A surface that mixes aromatic rings with acidic and basic side chains poses a double problem: a binder must cover the nonpolar parts while finding partners for any polar groups it shields from water. Here that surface belongs to a HEPN domain-containing protein from the TACK group, and the design is a 64-residue minibinder.

Target: MIVMAEKEDPVKLHKNGNTLYELGRYEEAKENFLQASELYQKANNFFDAAYALFKAGECEFMLKNYEKAVEYFLKSADLSFKKGFDRFGVSALEYARDCYKALAQNEKVEELEKKIKEIKTKLEELF

Starting design: RTPPFRYEDMSKYEPEMRKLLLAAGFTEEQVDAFVNPDTAREVFRGLSEEQQNAVIAAFEEAVQ

The two are predicted to dock like this:
């Protein structure tokens, strides 16, 4: 078993990102979350990778960089759905939709709202 | 919009989280670890994907 010998540990990056986020240092927090996500993916830790991508999106959202935030939220959603974390993926889509609302991109808002509704309906039927 | 699942937020909804997680078949010891921000991530990482989705579903119900 080989531990990734990259310069940083994804768990430490994730925790440091959380600390920076709480301090309002969103650009620095984002960089930590993105590095963590990349290392998590290399380690096949796909839920934590999607989670870290979502956190990066939140950083951009707090910075009001809504186009970049959408990018990260959609990447988080795509990874989540591919790996069976459908409920987390829906949350990421909801945040992406809110970014499109802030950007006044109504066609994208409507597209995501339809997709979110379809997925939520299917999830509720599995009860 | 539904608040997203976060490791640190399970403790904020502890009474409902405990109820739902016990109903899903987790032990009291597991639930204690889930609602503790210091241990939540490590316990969650040790679960199967089906169990992880069950925890997320419990969180989504708890925050309603």
């Amino acid at each position: 078993m080989i531990v990734m010998a990259e310069k940083e540990d994804p768990v430490k990056l994730h925790k440091n990102g959380n600390t920076l986020y709480e301090l309002g240092r969103y650009e620095e927090a984002k960089e930590n979350f993105l590095q963590a996500s990349e290392l998590y993916q290399k380690a096949n830790n796909f839920f934590d990778a999607a989670y870290a991508l979502f956190k990066a999106g939140e950083c951009e959202f707090m910075l009001k960089n809504y186009e970049k935030a959408v990018e990260y939220f959609l990447k988080s959603a795509d990874l989540s759905f591919k790996k069976g974390f459908d409920r987390f993926g829906v949350s990421a889509l909801e945040y992406a939709r809110d970014c499109y609302k802030a950007l006044a991109q109504n066609e994208k808002v409507e597209e995501l709202e339809k997709k979110i509704k379809e997925i939520k309906t299917k999830l509720e039927e599995l009860f | 919009r539904t608040p997203p699942f976060r490791y640190e937020d399970m403790s904020k909804y502890e009474p409902e989280m405990r109820k739902l997680l016990l109903a899903a078949g987790f032990t009291e010891e597991q639930v204690d670890a889930f609602v503790n921000p210091d241990t939540a991530r490590e316990v969650f990482r040790g679960l199967s994907e089906e169990q992880q989705n069950a925890v997320i579903a419990a969180f989504e119900e708890a925050v309603q």

All structures are computed, and each outcome comes from comparing predicted interfaces, not from measurement. Every mutant is made from the working design, meaning the best so far, and judged against it.

## Mutant 1: Tyr7→Gln

Q: What does Tyr7→Gln do in the binder's first helix?

A: It ranks worse, and the starting design stays. Neither version is placed reliably on the target, so contacts cannot explain the difference.

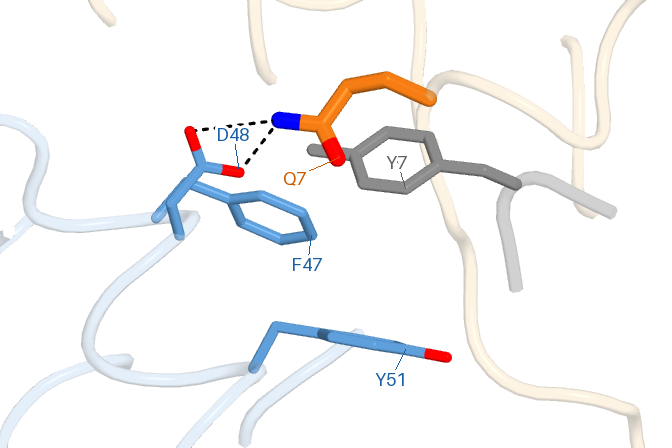
Tyr7→Gln near target Phe47, Asp48 and Tyr51, with the old side chain gray, the new one orange and target residues blue. In every panel, a dashed line is a polar contact in that particular model; a bond that most other predictions lack is treated as absent in the text.

## Mutant 2: Arg41→Gln

Q: How does Arg41→Gln, in helix 4, fare?

A: It is predicted to bind far better and becomes the working design. A previously uncertain complex is now well defined, with Gln41 hydrogen-bonding to target His14, Tyr40 and Asp48. A compact amide, both donor and acceptor, probably suits this polar cluster better than a long cation.

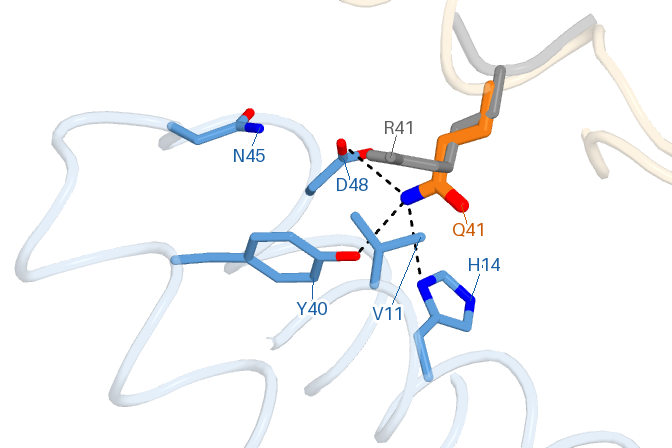
Arg41→Gln with target His14, Tyr40 and Asp48.

## Mutant 3: Ile56→Phe

Q: What follows from Ile56→Phe in helix 5?

A: The replacement is predicted to be strongly deleterious. Ile56 rests against target Phe47 and Arg87, whereas the mutant has no dependable placement. The ring may be a poor fit for that space.

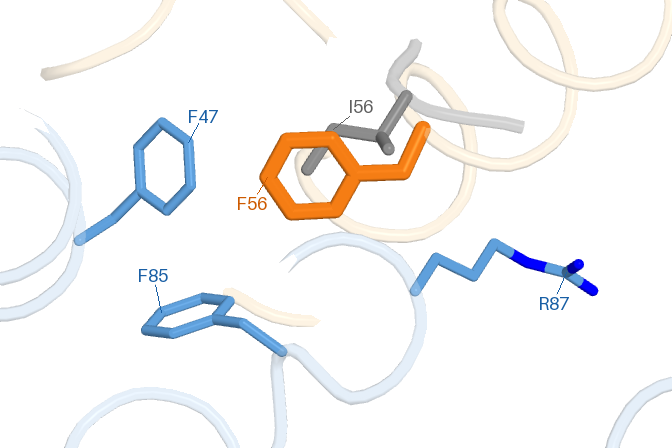
Ile56→Phe with target Phe47, Phe85 and Arg87.

## Mutant 4: Ile56→Met

Q: And a flexible chain at the same position, Ile56→Met?

A: This is expected to reduce affinity. Methionine keeps target Phe47 but trades Arg87 for Phe85. Binder Tyr7 and Glu60 also lose their packing against target Asp48 and Arg87, respectively, suggesting that isoleucine's branched shape helps seat the wider interface.

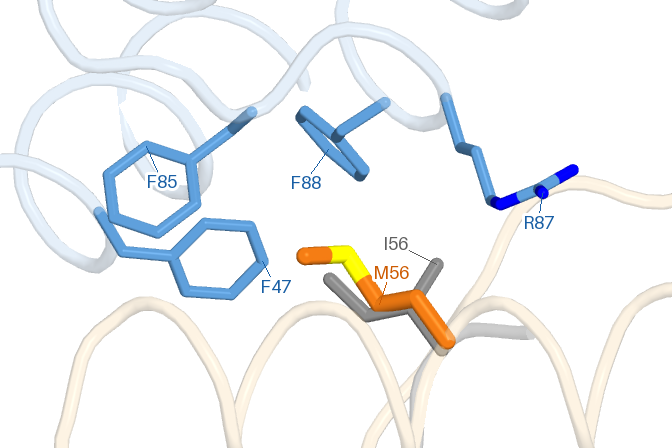
Ile56→Met with target Phe47, Phe85, Arg87 and Phe88.

## Mutant 5: Tyr7→Thr

Q: With Gln41 in place, what does Tyr7→Thr do in helix 1?

A: It ranks far worse. Tyr7 lies against target Phe47, Asp48 and Tyr51, with a hydrogen bond to Asp48 and a backbone-mediated one to Tyr51. Threonine, probably too short to span these residues, leaves the docking uncertain.

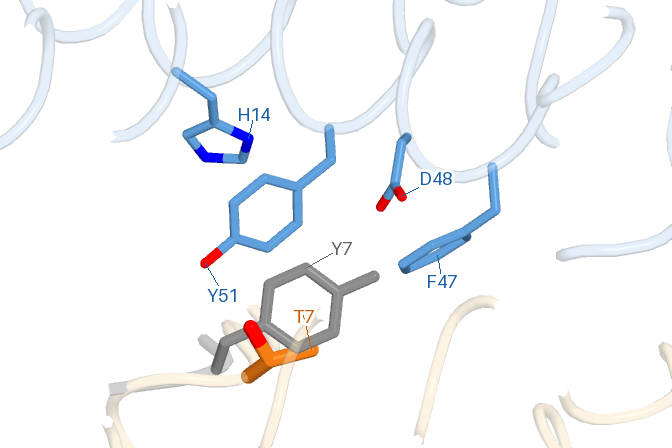
Tyr7→Thr overlaid on the earlier design's pose, with target Phe47, Asp48 and Tyr51.

## Mutant 6: Arg45→Tyr

Q: What is the effect of Arg45→Tyr in helix 4?

A: It is predicted to impair binding severely. Arg45 forms a salt bridge with target Asp48, which neutral tyrosine cannot reproduce. That loss may be why no reliable complex emerges.

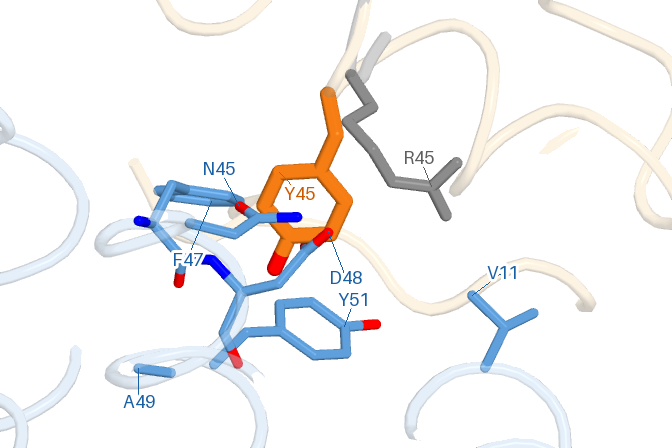
Arg45→Tyr overlaid on the earlier design's pose, with target Asn45, Phe47 and Asp48.

## Mutant 7: Glu8→Tyr

Q: How does the design respond to Glu8→Tyr in helix 1?

A: It is predicted to bind far worse. Glu8 hydrogen-bonds to target Tyr51 and pairs with the charge of target Lys55. The mutant cannot be placed with confidence, suggesting that a hydroxyl is no substitute for this carboxylate.

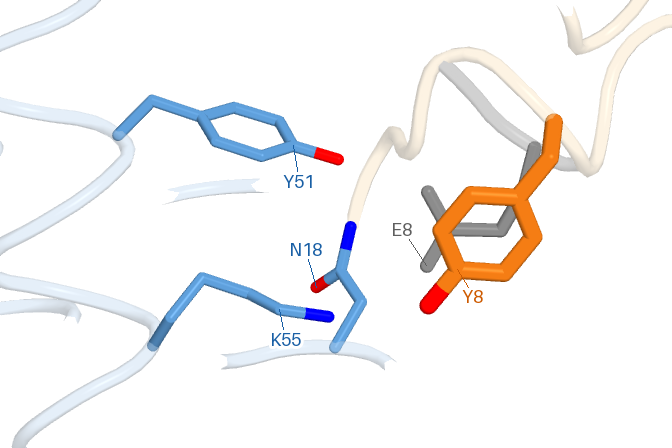
Glu8→Tyr overlaid on the earlier design's pose, with target Asn18, Tyr51 and Lys55.

## Mutant 8: Ala57→Glu

Q: What happens when Ala57→Glu adds an acid to helix 5?

A: Affinity is expected to fall sharply. Ala57 sits against target Arg87, but glutamate only grazes it, and binder Ile56 loses its own contact with that arginine. The lost packing is a plausible cause; opposite charges do not guarantee a salt bridge.

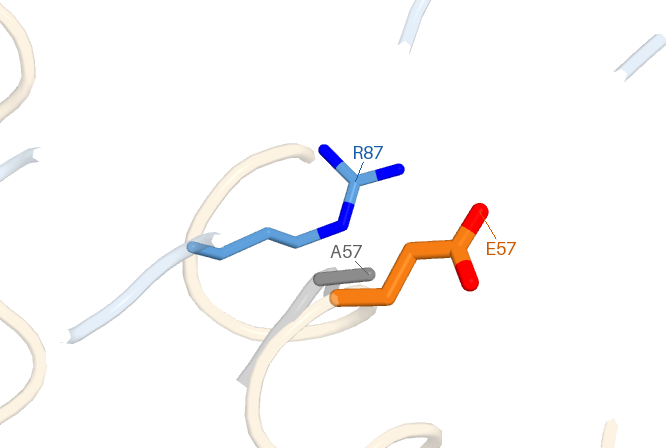
Ala57→Glu with target Arg87.

## Mutant 9: Arg6→Ile

Q: How does Arg6→Ile, in the loop before helix 1, compare?

A: It ranks far worse. Arg6 forms a salt bridge with target Glu58, despite lying near the like charge of target Lys55. Isoleucine removes both interactions and leaves the binding mode unresolved, so the attraction probably outweighs the repulsion.

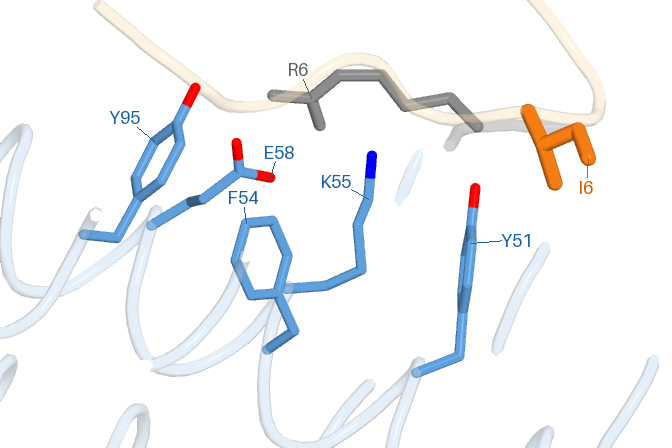
Arg6→Ile overlaid on the earlier design's pose, with target Phe54, Lys55 and Glu58.

## Mutant 10: Arg45→Leu

Q: What does an aliphatic replacement, Arg45→Leu, do in helix 4?

A: It is predicted to be strongly deleterious. Leucine touches target Tyr40, Asn45 and Asp48, and binder Gln41 gains packing against target His14, but the Asp48 salt bridge is gone. Binder Tyr7, Gln52 and Asn53 also lose contacts with target Phe47, Phe85 and Gly84, respectively. The new packing apparently cannot repay these losses.

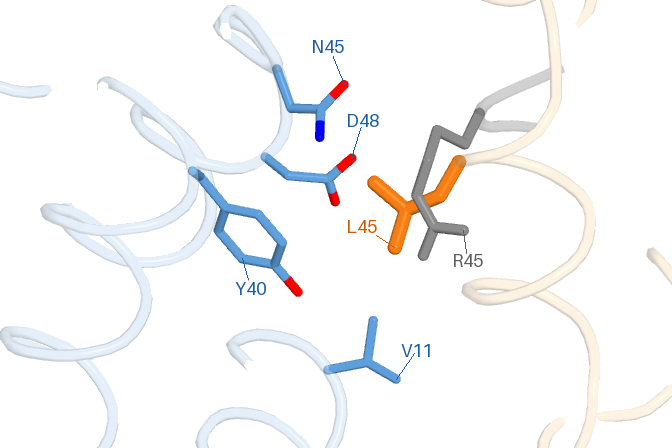
Arg45→Leu with target Tyr40, Asn45 and Asp48.

## Mutant 11: Arg6→Trp

Q: What about a large ring in the opening loop, Arg6→Trp?

A: This is predicted to impair binding greatly. The salt bridge to target Glu58 is lost, and no trustworthy placement remains. Together with the isoleucine result, this suggests that nonpolar bulk cannot replace the charge.

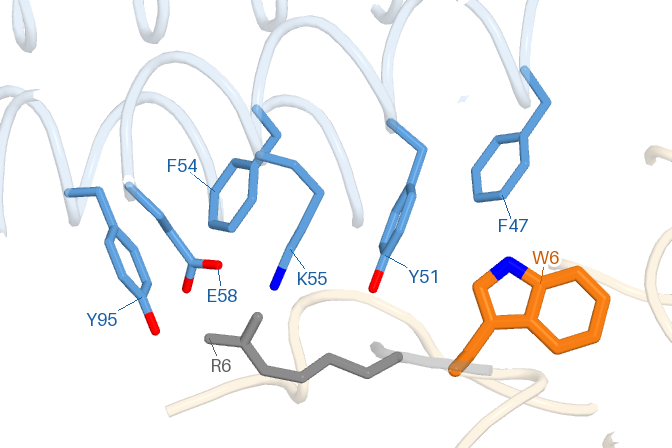
Arg6→Trp with target Phe54, Lys55, Glu58 and Tyr95.

## Mutant 12: Glu49→Val

Q: What is the effect of Glu49→Val in helix 5?

A: It is predicted to be beneficial and joins the working design. Both side chains touch target Phe85, but nonpolar valine is plausibly a better neighbor for the ring than a carboxylate. Binder Gln41 also gains packing against target Asp48.

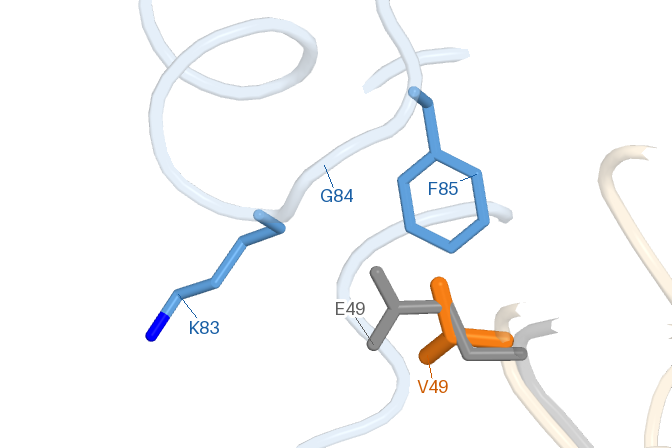
Glu49→Val with target Lys83, Gly84 and Phe85.

## Mutant 13: Ile56→His

Q: With Val49 carried forward, how does Ile56→His fare in helix 5?

A: It ranks far worse. Histidine keeps target Arg87 but exchanges Phe47 for Phe88. Binder Glu8 gains contacts, including hydrogen bonds to target His14 and Asn18, while binder Phe5, Tyr7 and Glu60 each lose packing. Again, departing from isoleucine's shape seems to shift the whole interface.

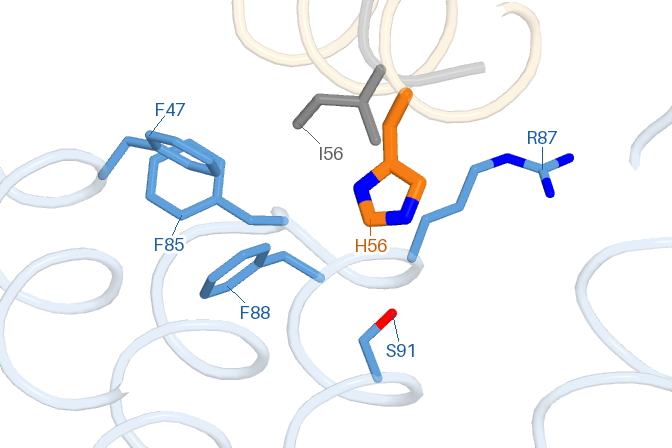
Ile56→His with target Phe47, Arg87 and Phe88.

## Mutant 14: Phe44→Leu

Q: What follows from Phe44→Leu in helix 4?

A: It is expected to reduce affinity greatly. Either residue touches target Phe47, but binder Phe5 and Tyr7 lose packing, and Glu8 loses its salt bridge to target Lys55. Binder Arg45 and Val49 gain contacts with target Asp48 and Gly84, apparently too little to compensate. The ring may help position the binder's N-terminal segment.

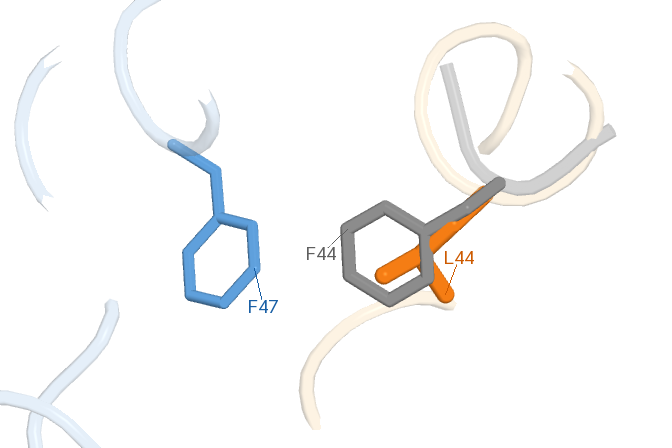
Phe44→Leu with target Phe47.

## Mutant 15: Ala57→Lys

Q: What happens when Ala57→Lys adds a base to helix 5?

A: It is predicted to be neutral, so alanine stays. Lysine preserves the packing against target Arg87 while bringing a like charge close. Read alongside the glutamate result, this suggests that packing matters more here than charge matching.

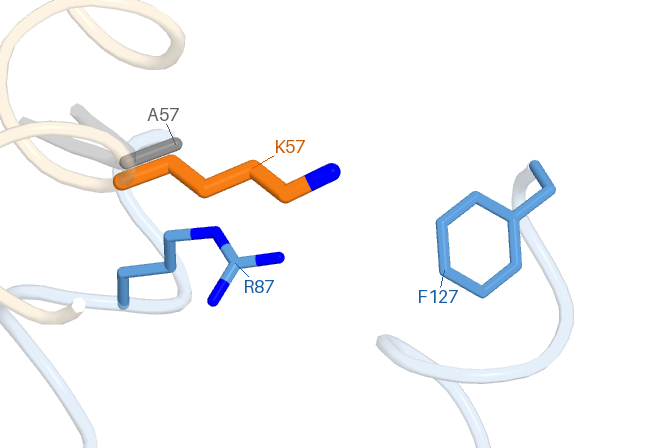
Ala57→Lys with target Arg87 and Phe127.

## Mutant 16: Gln52→Lys

Q: How does Gln52→Lys, in helix 5, compare?

A: It is predicted to improve binding and is kept. Both residues lie against target Phe85, and binder Val49 now also reaches target Gly84. Lysine's methylene chain, or a cation's attraction to the ring, may help, though the contacts do not settle the cause.

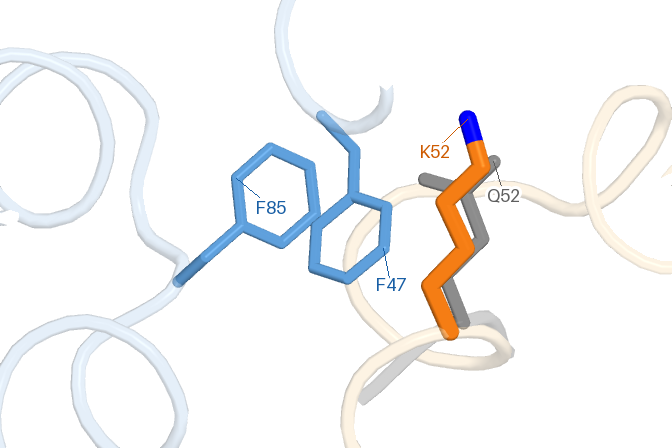
Gln52→Lys with target Phe47 and Phe85.

## What the target wants

The best design combines Arg41→Gln, Glu49→Val and Gln52→Lys. It ranks far better than the start and has a confidently predicted interface.

Final design: RTPPFRYEDMSKYEPEMRKLLLAAGFTEEQVDAFVNPDTAQEVFRGLSVEQKNAVIAAFEEAVQ

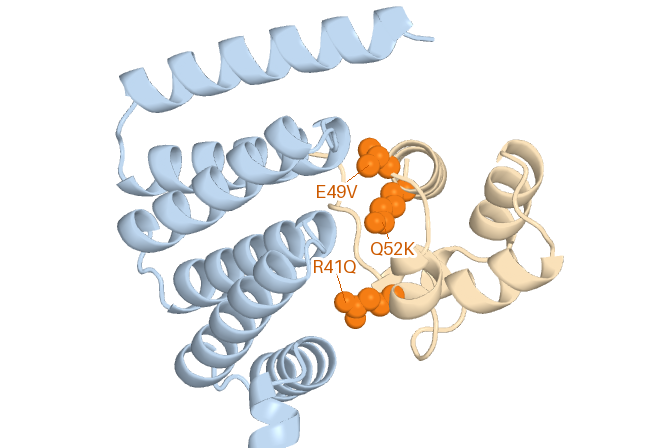
The final complex, with the target pale blue, the binder pale orange and side chains that differ from the start as orange spheres.

The predictions favor covering the target's aromatic residues with closely fitting side chains. Binder Phe5, Tyr7, Phe44 and Ile56 surround target Phe47, with rings preferred at 7 and 44 and branched isoleucine at 56. Beside target Phe85, they favor valine at 49 and lysine at 52, while binder Asn53 hydrogen-bonds to the backbone of target Gly84.

Around this core, they favor matched polar partners: an amide at 41 for target His14, Tyr40 and Asp48, a cation at 6 for Glu58, and an acid at 8 for Lys55. Binder Arg1 and Glu60, never varied, add salt bridges to target Asp98 and Arg87. Arginine is preferred at 45 too, although its salt bridge is absent from the final model.

The predictions argue against trading the charges at 6, 8 or 45 for nonpolar or aromatic bulk, shrinking 7 or 44, reshaping 56, or placing glutamate at 57.